The target is human ferredoxin-fold anticodon-binding domain-containing protein 1 (FDXACB1).

Target sequence: LYPPCYVHDVSFWIDQKKGFDELEFHTVARAVSQDTIISIQFLSRFQHPKTQQVSLCYRLTYQTCDKALTQQQVASMQSQFRKEIQQHLYVIPR

Starting antibody Fv, with heavy (HC) and light (LC) chains each numbered sequentially: VH: QVQLVQSGAEVKKPGATVKISCKVSGYTFTDYYMHWVQQAPGKGLEWMGRVDPEDGETKYDPKFQGRVTITADTSTDTAYMELSSLRSEDTAVYYCARDYYGDISYWRYFDYWGQGTLVTVSS VL: DIVMTQSPDSLAVSLGERATINCKSSQSVLYNSDNKNYLAWYQQKPGQPPKLLIYWASTRESGVPDRFSGSGSGTDFTLTISSLQAEDVAVYYCQQYYSTPTFGQGTKLEQL

This is the structural model for those sequences.
Amino acid sequence: LYPPCYVHDVSFWIDQKKGFDELEFHTVARAVSQDTIISIQFLSRFQHPKTQQVSLCYRLTYQTCDKALTQQQVASMQSQFRKEIQQHLYVIPR
Amino acid sequence: QVQLVQSGAEVKKPGATVKISCKVSGYTFTDYYMHWVQQAPGKGLEWMGRVDPEDGETKYDPKFQGRVTITADTSTDTAYMELSSLRSEDTAVYYCARDYYGDISYWRYFDYWGQGTLVTVSS
Amino acid sequence: DIVMTQSPDSLAVSLGERATINCKSSQSVLYNSDNKNYLAWYQQKPGQPPKLLIYWASTRESGVPDRFSGSGSGTDFTLTISSLQAEDVAVYYCQQYYSTPTFGQGTKLEQL
């Protein structure tokens, strides 16, 4: 049997002047999850038709090789990750 | 017309500090980052750091971290680069450069440059 | 830091002939989120600041003559001048802006 994996998407508005630091995004993801996030996949870019604000969406895959993750553990990591990117990356989670 | 006008050439002794100005016109100063780039004689271009004139936030290349201070004065639409503890290898032309405010990119290319300021460090 | 390596270090080309300058990055400068190559080209004449020619690897800046073109993707990029003019004698630099900006060492283009 394969170890269970959990998939969560995160989307957020960016500050277009400051820009979005994708390398730092990966760094925050790995730090918050202690390397439990094994995949970070860009899904989409959306520009709001009225405000012209831009949001980005990424898919995070959580998995370990040697112990079971619970959905509650993953939900906690995802919640902390949303908090950390807002603090460090000039983004507003959606 | 976008224009970046730098202060004049300077001659300094080792250990001194230099502060170069870059006065902008033709655009809204607070809308774009201002960058500084070093070019030593016969050498290529090296990025030093940048400032956001709107809030004063900076980033510096580790090579210059601790010796460089980049600031912006929105009352005069002027950016400054200060380099301390000068050494002979700091002899170079220094450019201010504006980045392009565009899409989602965090790092950008430089669409307008100042004329350059020669700093000579000699004993 | 992403290292940018240009080749050749210098070249001489006759007026009206094609000039080709290569730039190689130590890692890909193609960004997943917008599928763009974060690569620019600059021209620098003696006593002048650099002038932007090309951005996003292949997009020509306004006012740059059509004889200048950029191509390539990922790690390998080329600046081409299709028919050299006398005013094109300069040093040319590539620059990545995928991460902290770095420049190639420059390529000196001379008239043969």

Every structure and outcome here reflects a computed view of the interface, not a laboratory measurement.

## Variant 1

Q: Were the binder to carry LC asparagine 32 to serine and LC tyrosine 98 to tryptophan, how would it fare?

A: Likely on par with the parent sequence, meaning the best design so far, which stays. In CDR-L3, LC Trp98 rests against target Leu23, which tyrosine only grazed, while LC position 32 in CDR-L1 remains peripheral. The added packing brings no evident gain.

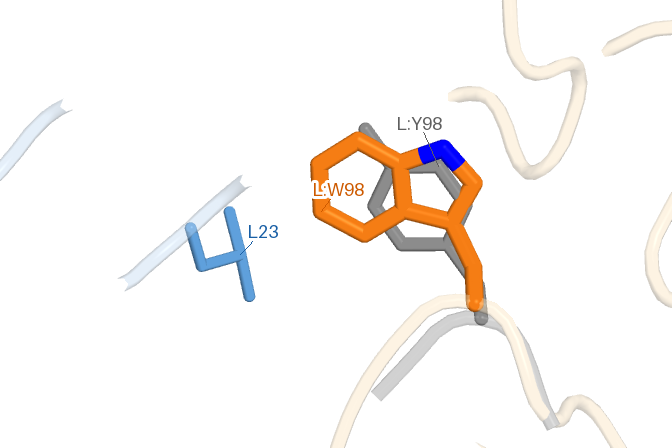
LC tyrosine 98 to tryptophan beside target Leu23, with the old side chain gray, the new orange and target residues blue. In every panel, a dashed line is a polar contact in that particular model; the text counts only contacts that most of the models share.

## Variant 2

Q: With HC aspartate 52 to glutamine, does the binder still hold on as well?

A: No, it is predicted to hold far less well, and the parent sequence stays. In CDR-H2, HC Asp52 forms salt bridges with target Lys17 and Lys18. With neutral glutamine the binder cannot be placed reliably, suggesting that this charge anchors it.

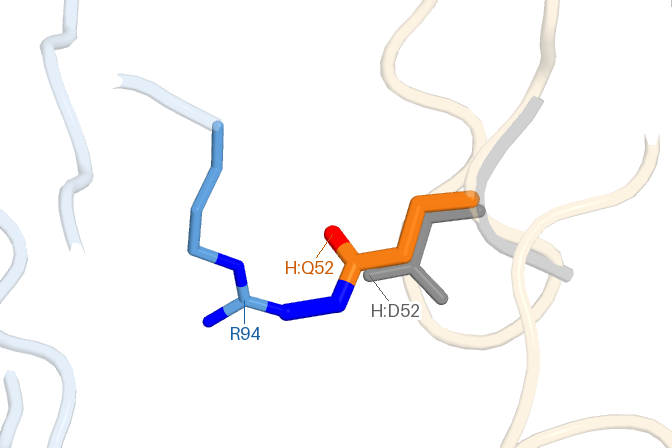
HC aspartate 52 to glutamine near target Arg94, with the old binder overlaid on the new pose.

## Variant 3

Q: What happens to affinity with LC asparagine 32 to serine and LC proline 101 to tyrosine?

A: Predicted affinity holds steady, and neither mutation is kept. LC Ser32 gains a hydrogen bond to target Glu22, apparently worth little here. Neither residue at LC position 101 makes lasting contact.

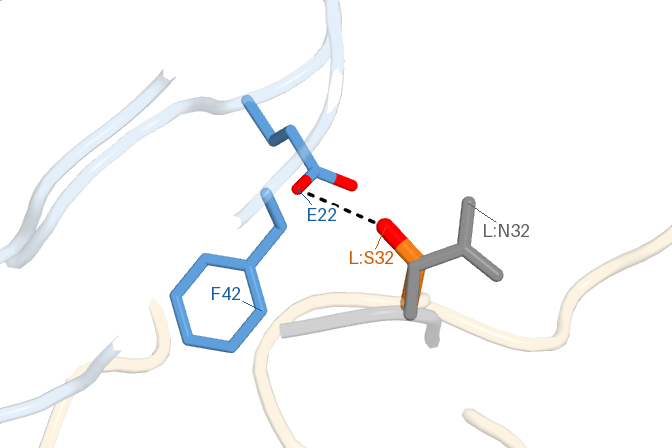
LC asparagine 32 to serine, with target Glu22 and Phe42.

## Variant 4

Q: How would LC asparagine 32 to histidine fare against the parent sequence?

A: Likely better, and it is carried forward. Where asparagine only brushed target Phe42, LC His32 makes a backbone hydrogen bond to target Glu22. HC Tyr33 and HC Tyr106 also gain bonds to the target's backbone, so the benefit may come from a better-seated interface overall.

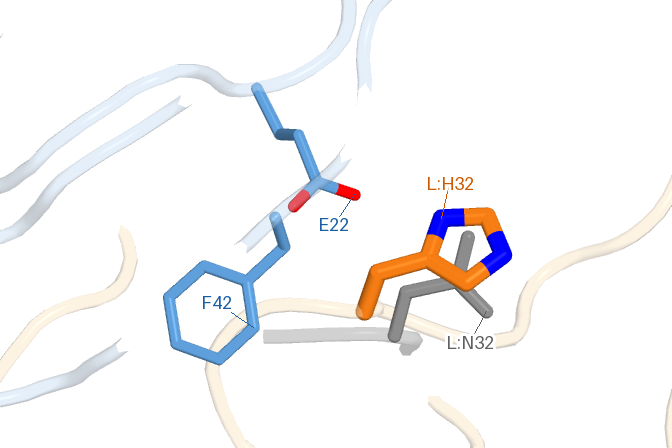
LC asparagine 32 to histidine, with target Glu22 and Phe42.

## Variant 5

Q: Does a variant with LC tyrosine 31 to tryptophan and LC histidine 32 to serine hold on as well?

A: No, its modelled hold is weaker, and it is set aside. LC Trp31 still bonds to target Glu22 but lacks tyrosine's bonds to the backbone of target Phe20 and Glu22. LC Ser32 loses histidine's backbone bond too, and either loss could matter.

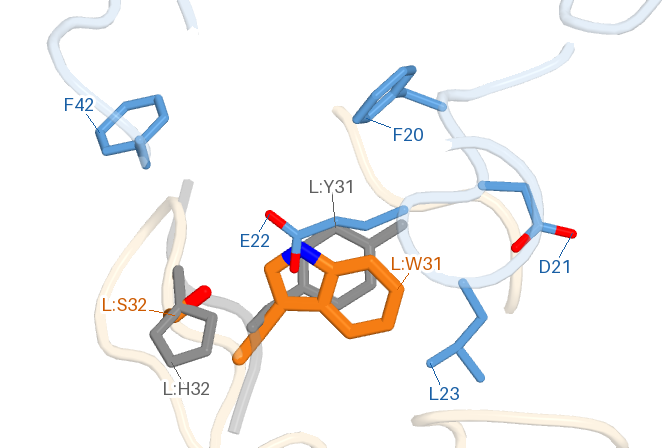
LC tyrosine 31 to tryptophan and histidine 32 to serine, with target Phe20, Glu22 and Phe42.

## Variant 6

Q: How does affinity respond to LC histidine 32 to serine and LC threonine 100 to tyrosine?

A: Computed affinity falls slightly, so the parent sequence stays. LC position 100 has no stable contact either way. The contacts that arrived with LC His32, including its bond to target Glu22, disappear, which may explain the dip.

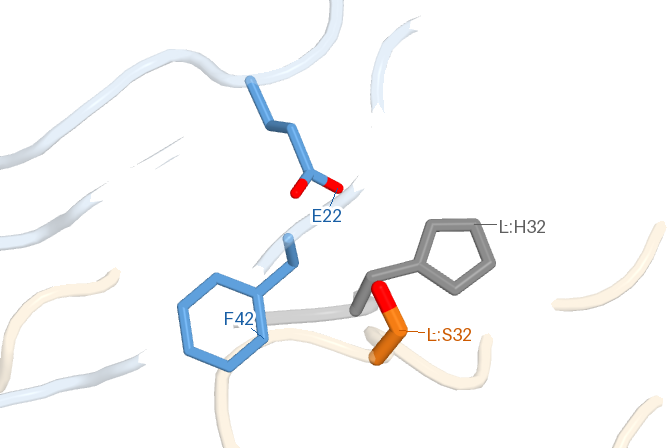
LC histidine 32 to serine, with target Glu22 and Phe42.

## Variant 7

Q: Were the binder to carry LC histidine 32 to serine and LC serine 33 to leucine, how would it fare?

A: Likely better, and both mutations enter the parent sequence. Both positions give up backbone bonds to target Glu22, but LC Leu33 lies against target Phe20 and Phe42, where serine met Phe42 and Leu56. Covering two aromatic rings with a nonpolar side chain plausibly outweighs the losses.

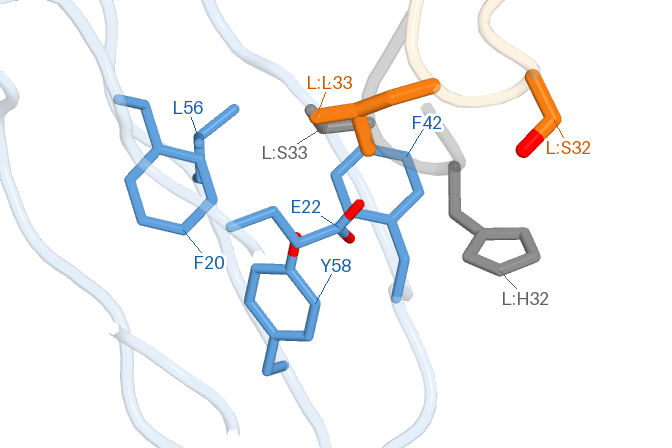
LC serine 33 to leucine and histidine 32 to serine, with target Phe20, Glu22, Phe42 and Leu56.

## Variant 8

Q: With LC leucine 33 to serine and LC serine 99 to aspartate, is the hold as good?

A: No, it is predicted to be far weaker, and the pair is dropped. No dependable pose emerges. Removing leucine from the target's phenylalanines may hurt, as may adding an acid to CDR-L3 at a site containing target Asp21 and Glu22.

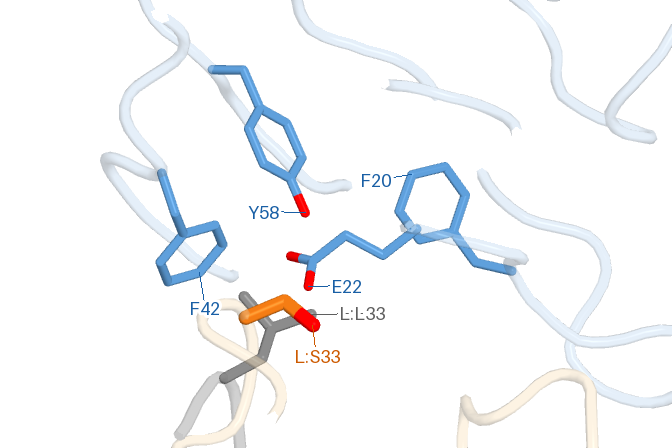
LC leucine 33 to serine, with target Phe20, Glu22 and Phe42.

## Variant 9

Q: What happens to affinity with LC leucine 33 to serine and LC asparagine 35 to glutamate?

A: Predicted affinity falls, and the parent sequence stays. LC Ser33 keeps target Phe42 and regains a backbone bond to target Glu22, but loses target Phe20. LC position 35 makes no lasting contact either way, so lost nonpolar packing is a plausible cause.

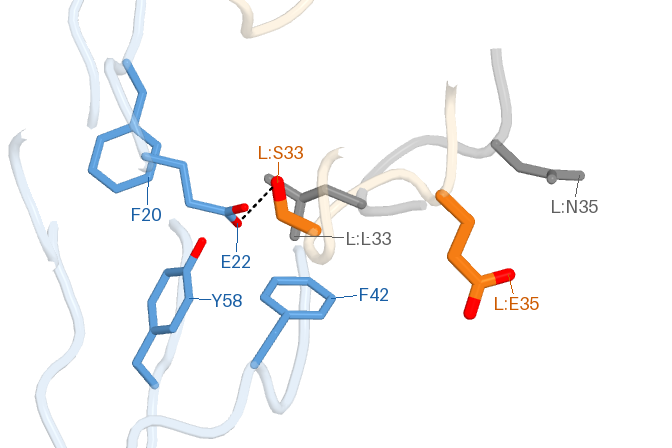
LC leucine 33 to serine and asparagine 35 to glutamate, with target Phe20, Glu22 and Phe42.

## Variant 10

Q: How would LC leucine 33 to serine fare alongside LC asparagine 35 to aspartate?

A: Likely worse than the parent sequence, which stays. The shorter acid also finds no partner, and LC Ser33 again meets target Phe42 without Phe20. The pattern hints at leucine's value, though a penalty from the acids remains possible.

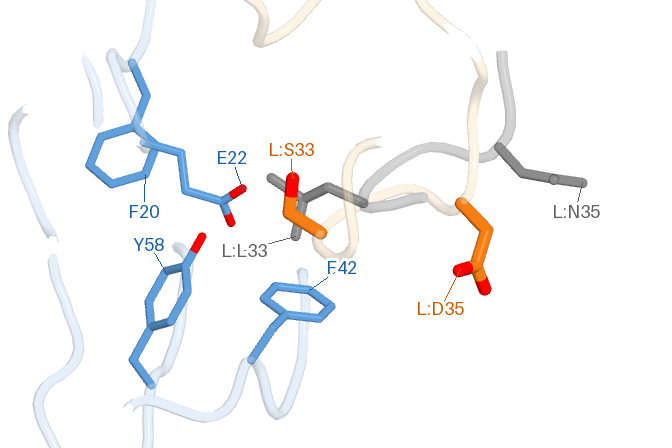
LC leucine 33 to serine and asparagine 35 to aspartate, with target Phe20 and Phe42.

## Variant 11

Q: Does the LC serine 99 to alanine variant still hold on as well?

A: Yes, about as well in the prediction, and the parent sequence is unchanged. Neither residue touches the target consistently, so the hydroxyl seems dispensable here.

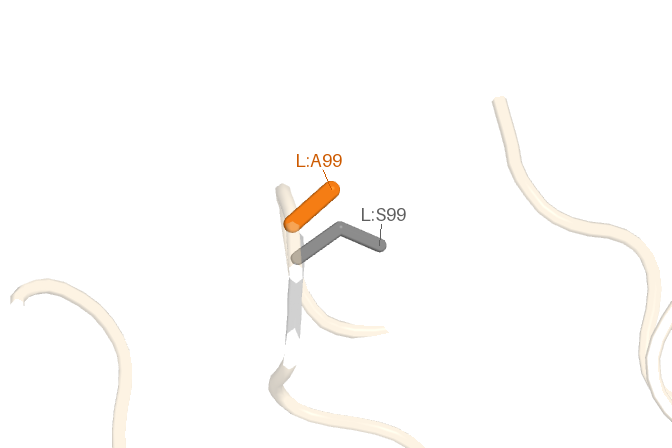
LC serine 99 to alanine, with no target residue close enough to draw.

## Variant 12

Q: What do HC threonine 30 to aspartate and LC leucine 33 to proline do to affinity?

A: Predicted affinity rises sharply, and both are carried forward. In CDR-H1, HC Asp30 keeps threonine's backbone bond to target Lys17 and brings a complementary charge. LC Pro33 retains target Phe42, trades target Phe20 for Leu56, and may stiffen its loop. HC Ile104 also gains contact with target Arg45. The two mutations' contributions cannot be separated.

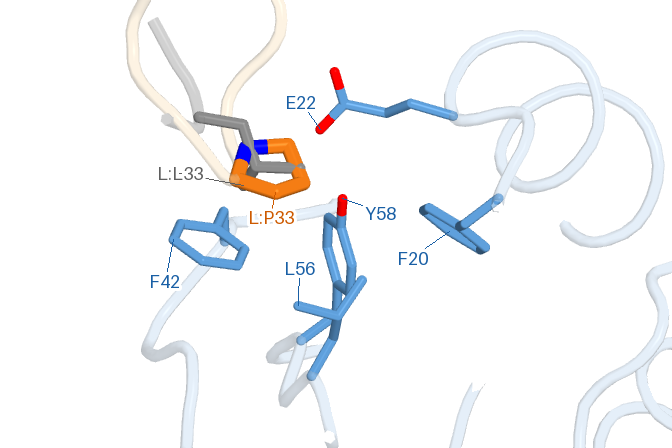
LC leucine 33 to proline, with target Phe20, Phe42 and Leu56.

## Variant 13

Q: How would the binder fare with HC aspartate 30 to threonine, LC proline 33 to serine and LC serine 99 to tyrosine?

A: Likely far worse, so none is kept. LC Ser33 bonds to target Glu22 but loses target Leu56. HC position 30 still bonds to target Lys17, and LC position 99 touches target Leu23 before and after. Losing proline's fit may contribute, but so may the lost charge or added bulk.

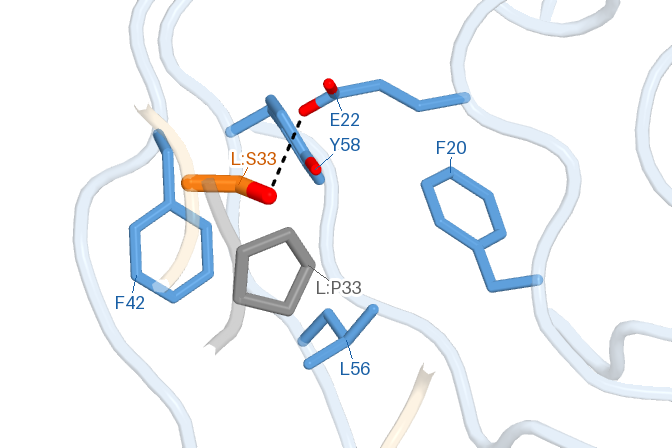
LC proline 33 to serine, with target Glu22, Phe42 and Leu56.

## Variant 14

Q: With HC glycine 102 to proline, does the binder hold on as well?

A: Yes, it is predicted to hold even better, and this becomes the parent sequence. Neither residue contacts the target steadily. Elsewhere, LC Tyr31 gains packing against target Phe20, while HC Tyr33 loses target Lys18. These contacts explain little; proline may instead steady CDR-H3 in its bound shape.

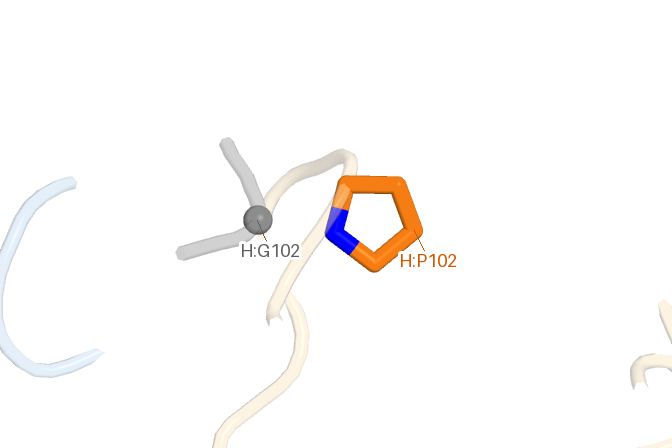
HC glycine 102 to proline, with no target residue close enough to draw.

## Variant 15

Q: What happens to affinity with HC aspartate 30 to threonine, LC tryptophan 56 to tyrosine and LC threonine 59 to tyrosine?

A: Modelled affinity falls slightly, and the parent sequence stays. HC Thr30 makes a backbone bond to target Lys17 that aspartate by now lacks, and both CDR-L2 positions remain without stable contacts. The contacts do not explain the decline.

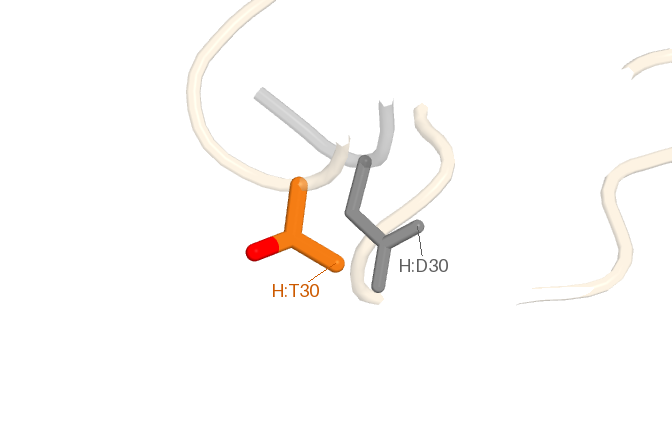
HC aspartate 30 to threonine, with no target residue close enough to draw.

## Variant 16

Q: Were the binder to carry LC tyrosine 98 to glutamine, how would it fare?

A: Likely worse, so tyrosine stays. LC Tyr98 hydrogen-bonds to target Glu22 and lies against both it and target Leu23, whereas glutamine keeps only the leucine contact. Since tryptophan was tolerated earlier, a broad aromatic surface appears useful.

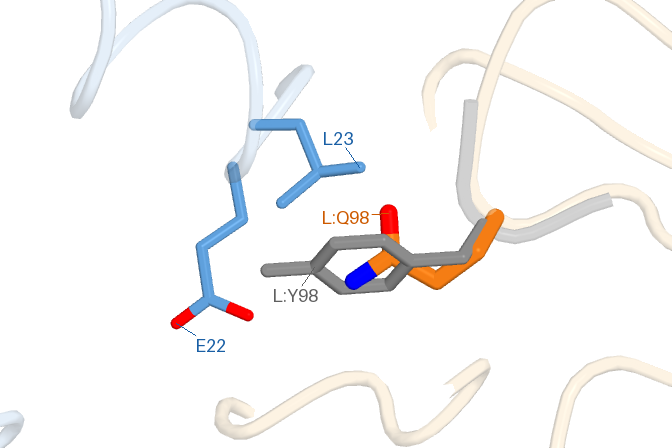
LC tyrosine 98 to glutamine, with target Glu22 and Leu23.

## Variant 17

Q: With LC proline 33 to valine, LC tryptophan 56 to tyrosine and LC serine 99 to alanine, is the hold as good?

A: No, it is expected to be far weaker, and the parent sequence stays. There, LC Pro33 meets target Phe42 and Leu56, and LC Ser99 meets target Leu23. The new pose is too uncertain to read. The other two mutations appeared earlier with little harm, which casts suspicion on valine without proving it responsible.

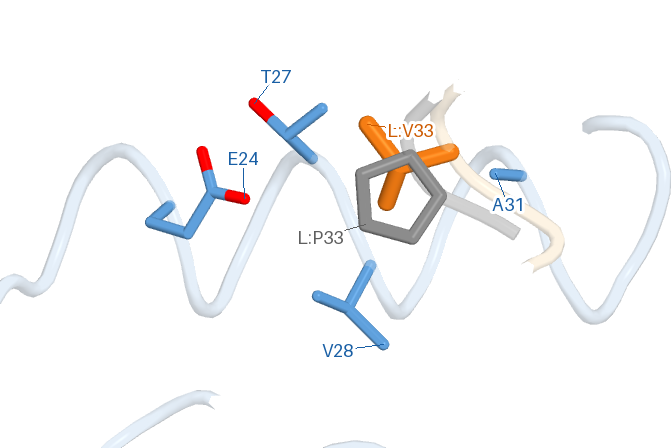
LC proline 33 to valine near target Glu24, Thr27, Val28 and Ala31, with the old binder overlaid on the new pose.

## What the predictions favor

The best design is variant 14, predicted to bind far better than the start. It carries HC Asp30, HC Pro102, LC Ser32 and LC Pro33.

Final sequence: VH: QVQLVQSGAEVKKPGATVKISCKVSGYTFDDYYMHWVQQAPGKGLEWMGRVDPEDGETKYDPKFQGRVTITADTSTDTAYMELSSLRSEDTAVYYCARDYYPDISYWRYFDYWGQGTLVTVSS VL: DIVMTQSPDSLAVSLGERATINCKSSQSVLYSPDNKNYLAWYQQKPGQPPKLLIYWASTRESGVPDRFSGSGSGTDFTLTISSLQAEDVAVYYCQQYYSTPTFGQGTKLEQL

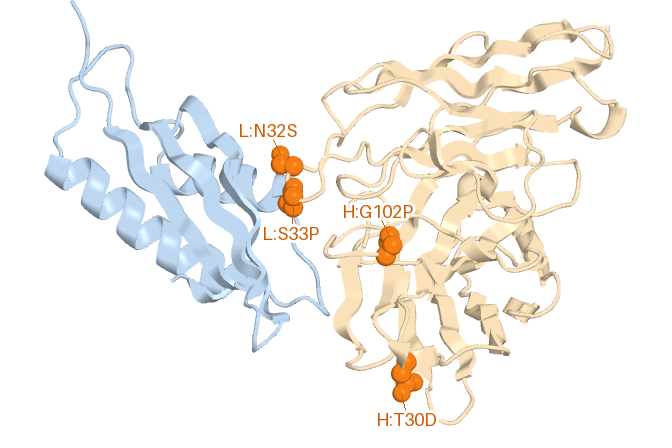
The final complex, with the target pale blue, the binder pale orange and side chains that differ from the start as orange spheres.

The predictions favor acids at HC positions 52, 54, 55 and 57, facing target Lys17 and Lys18, and at HC position 103, facing target Arg45. Nonpolar HC Ile104 and aromatic HC Tyr106 supply packing and pair with the backbone of target Phe20. Proline is preferred to glycine at HC position 102, while the separate value of HC Asp30 is uncertain.

Around target Phe20, Glu22 and Leu23, they favor LC Tyr31 and LC Tyr98, which combine rings with hydrogen bonds, alongside polar LC Ser32. Compact, rigid LC Pro33 appears to suit target Phe42 and Leu56.

They argue against glutamine at HC position 52 or LC position 98. More tentatively, because these mutations came with others, they disfavor tryptophan at LC position 31, serine or valine at LC position 33, acids at LC position 35, and aspartate or tyrosine at LC position 99.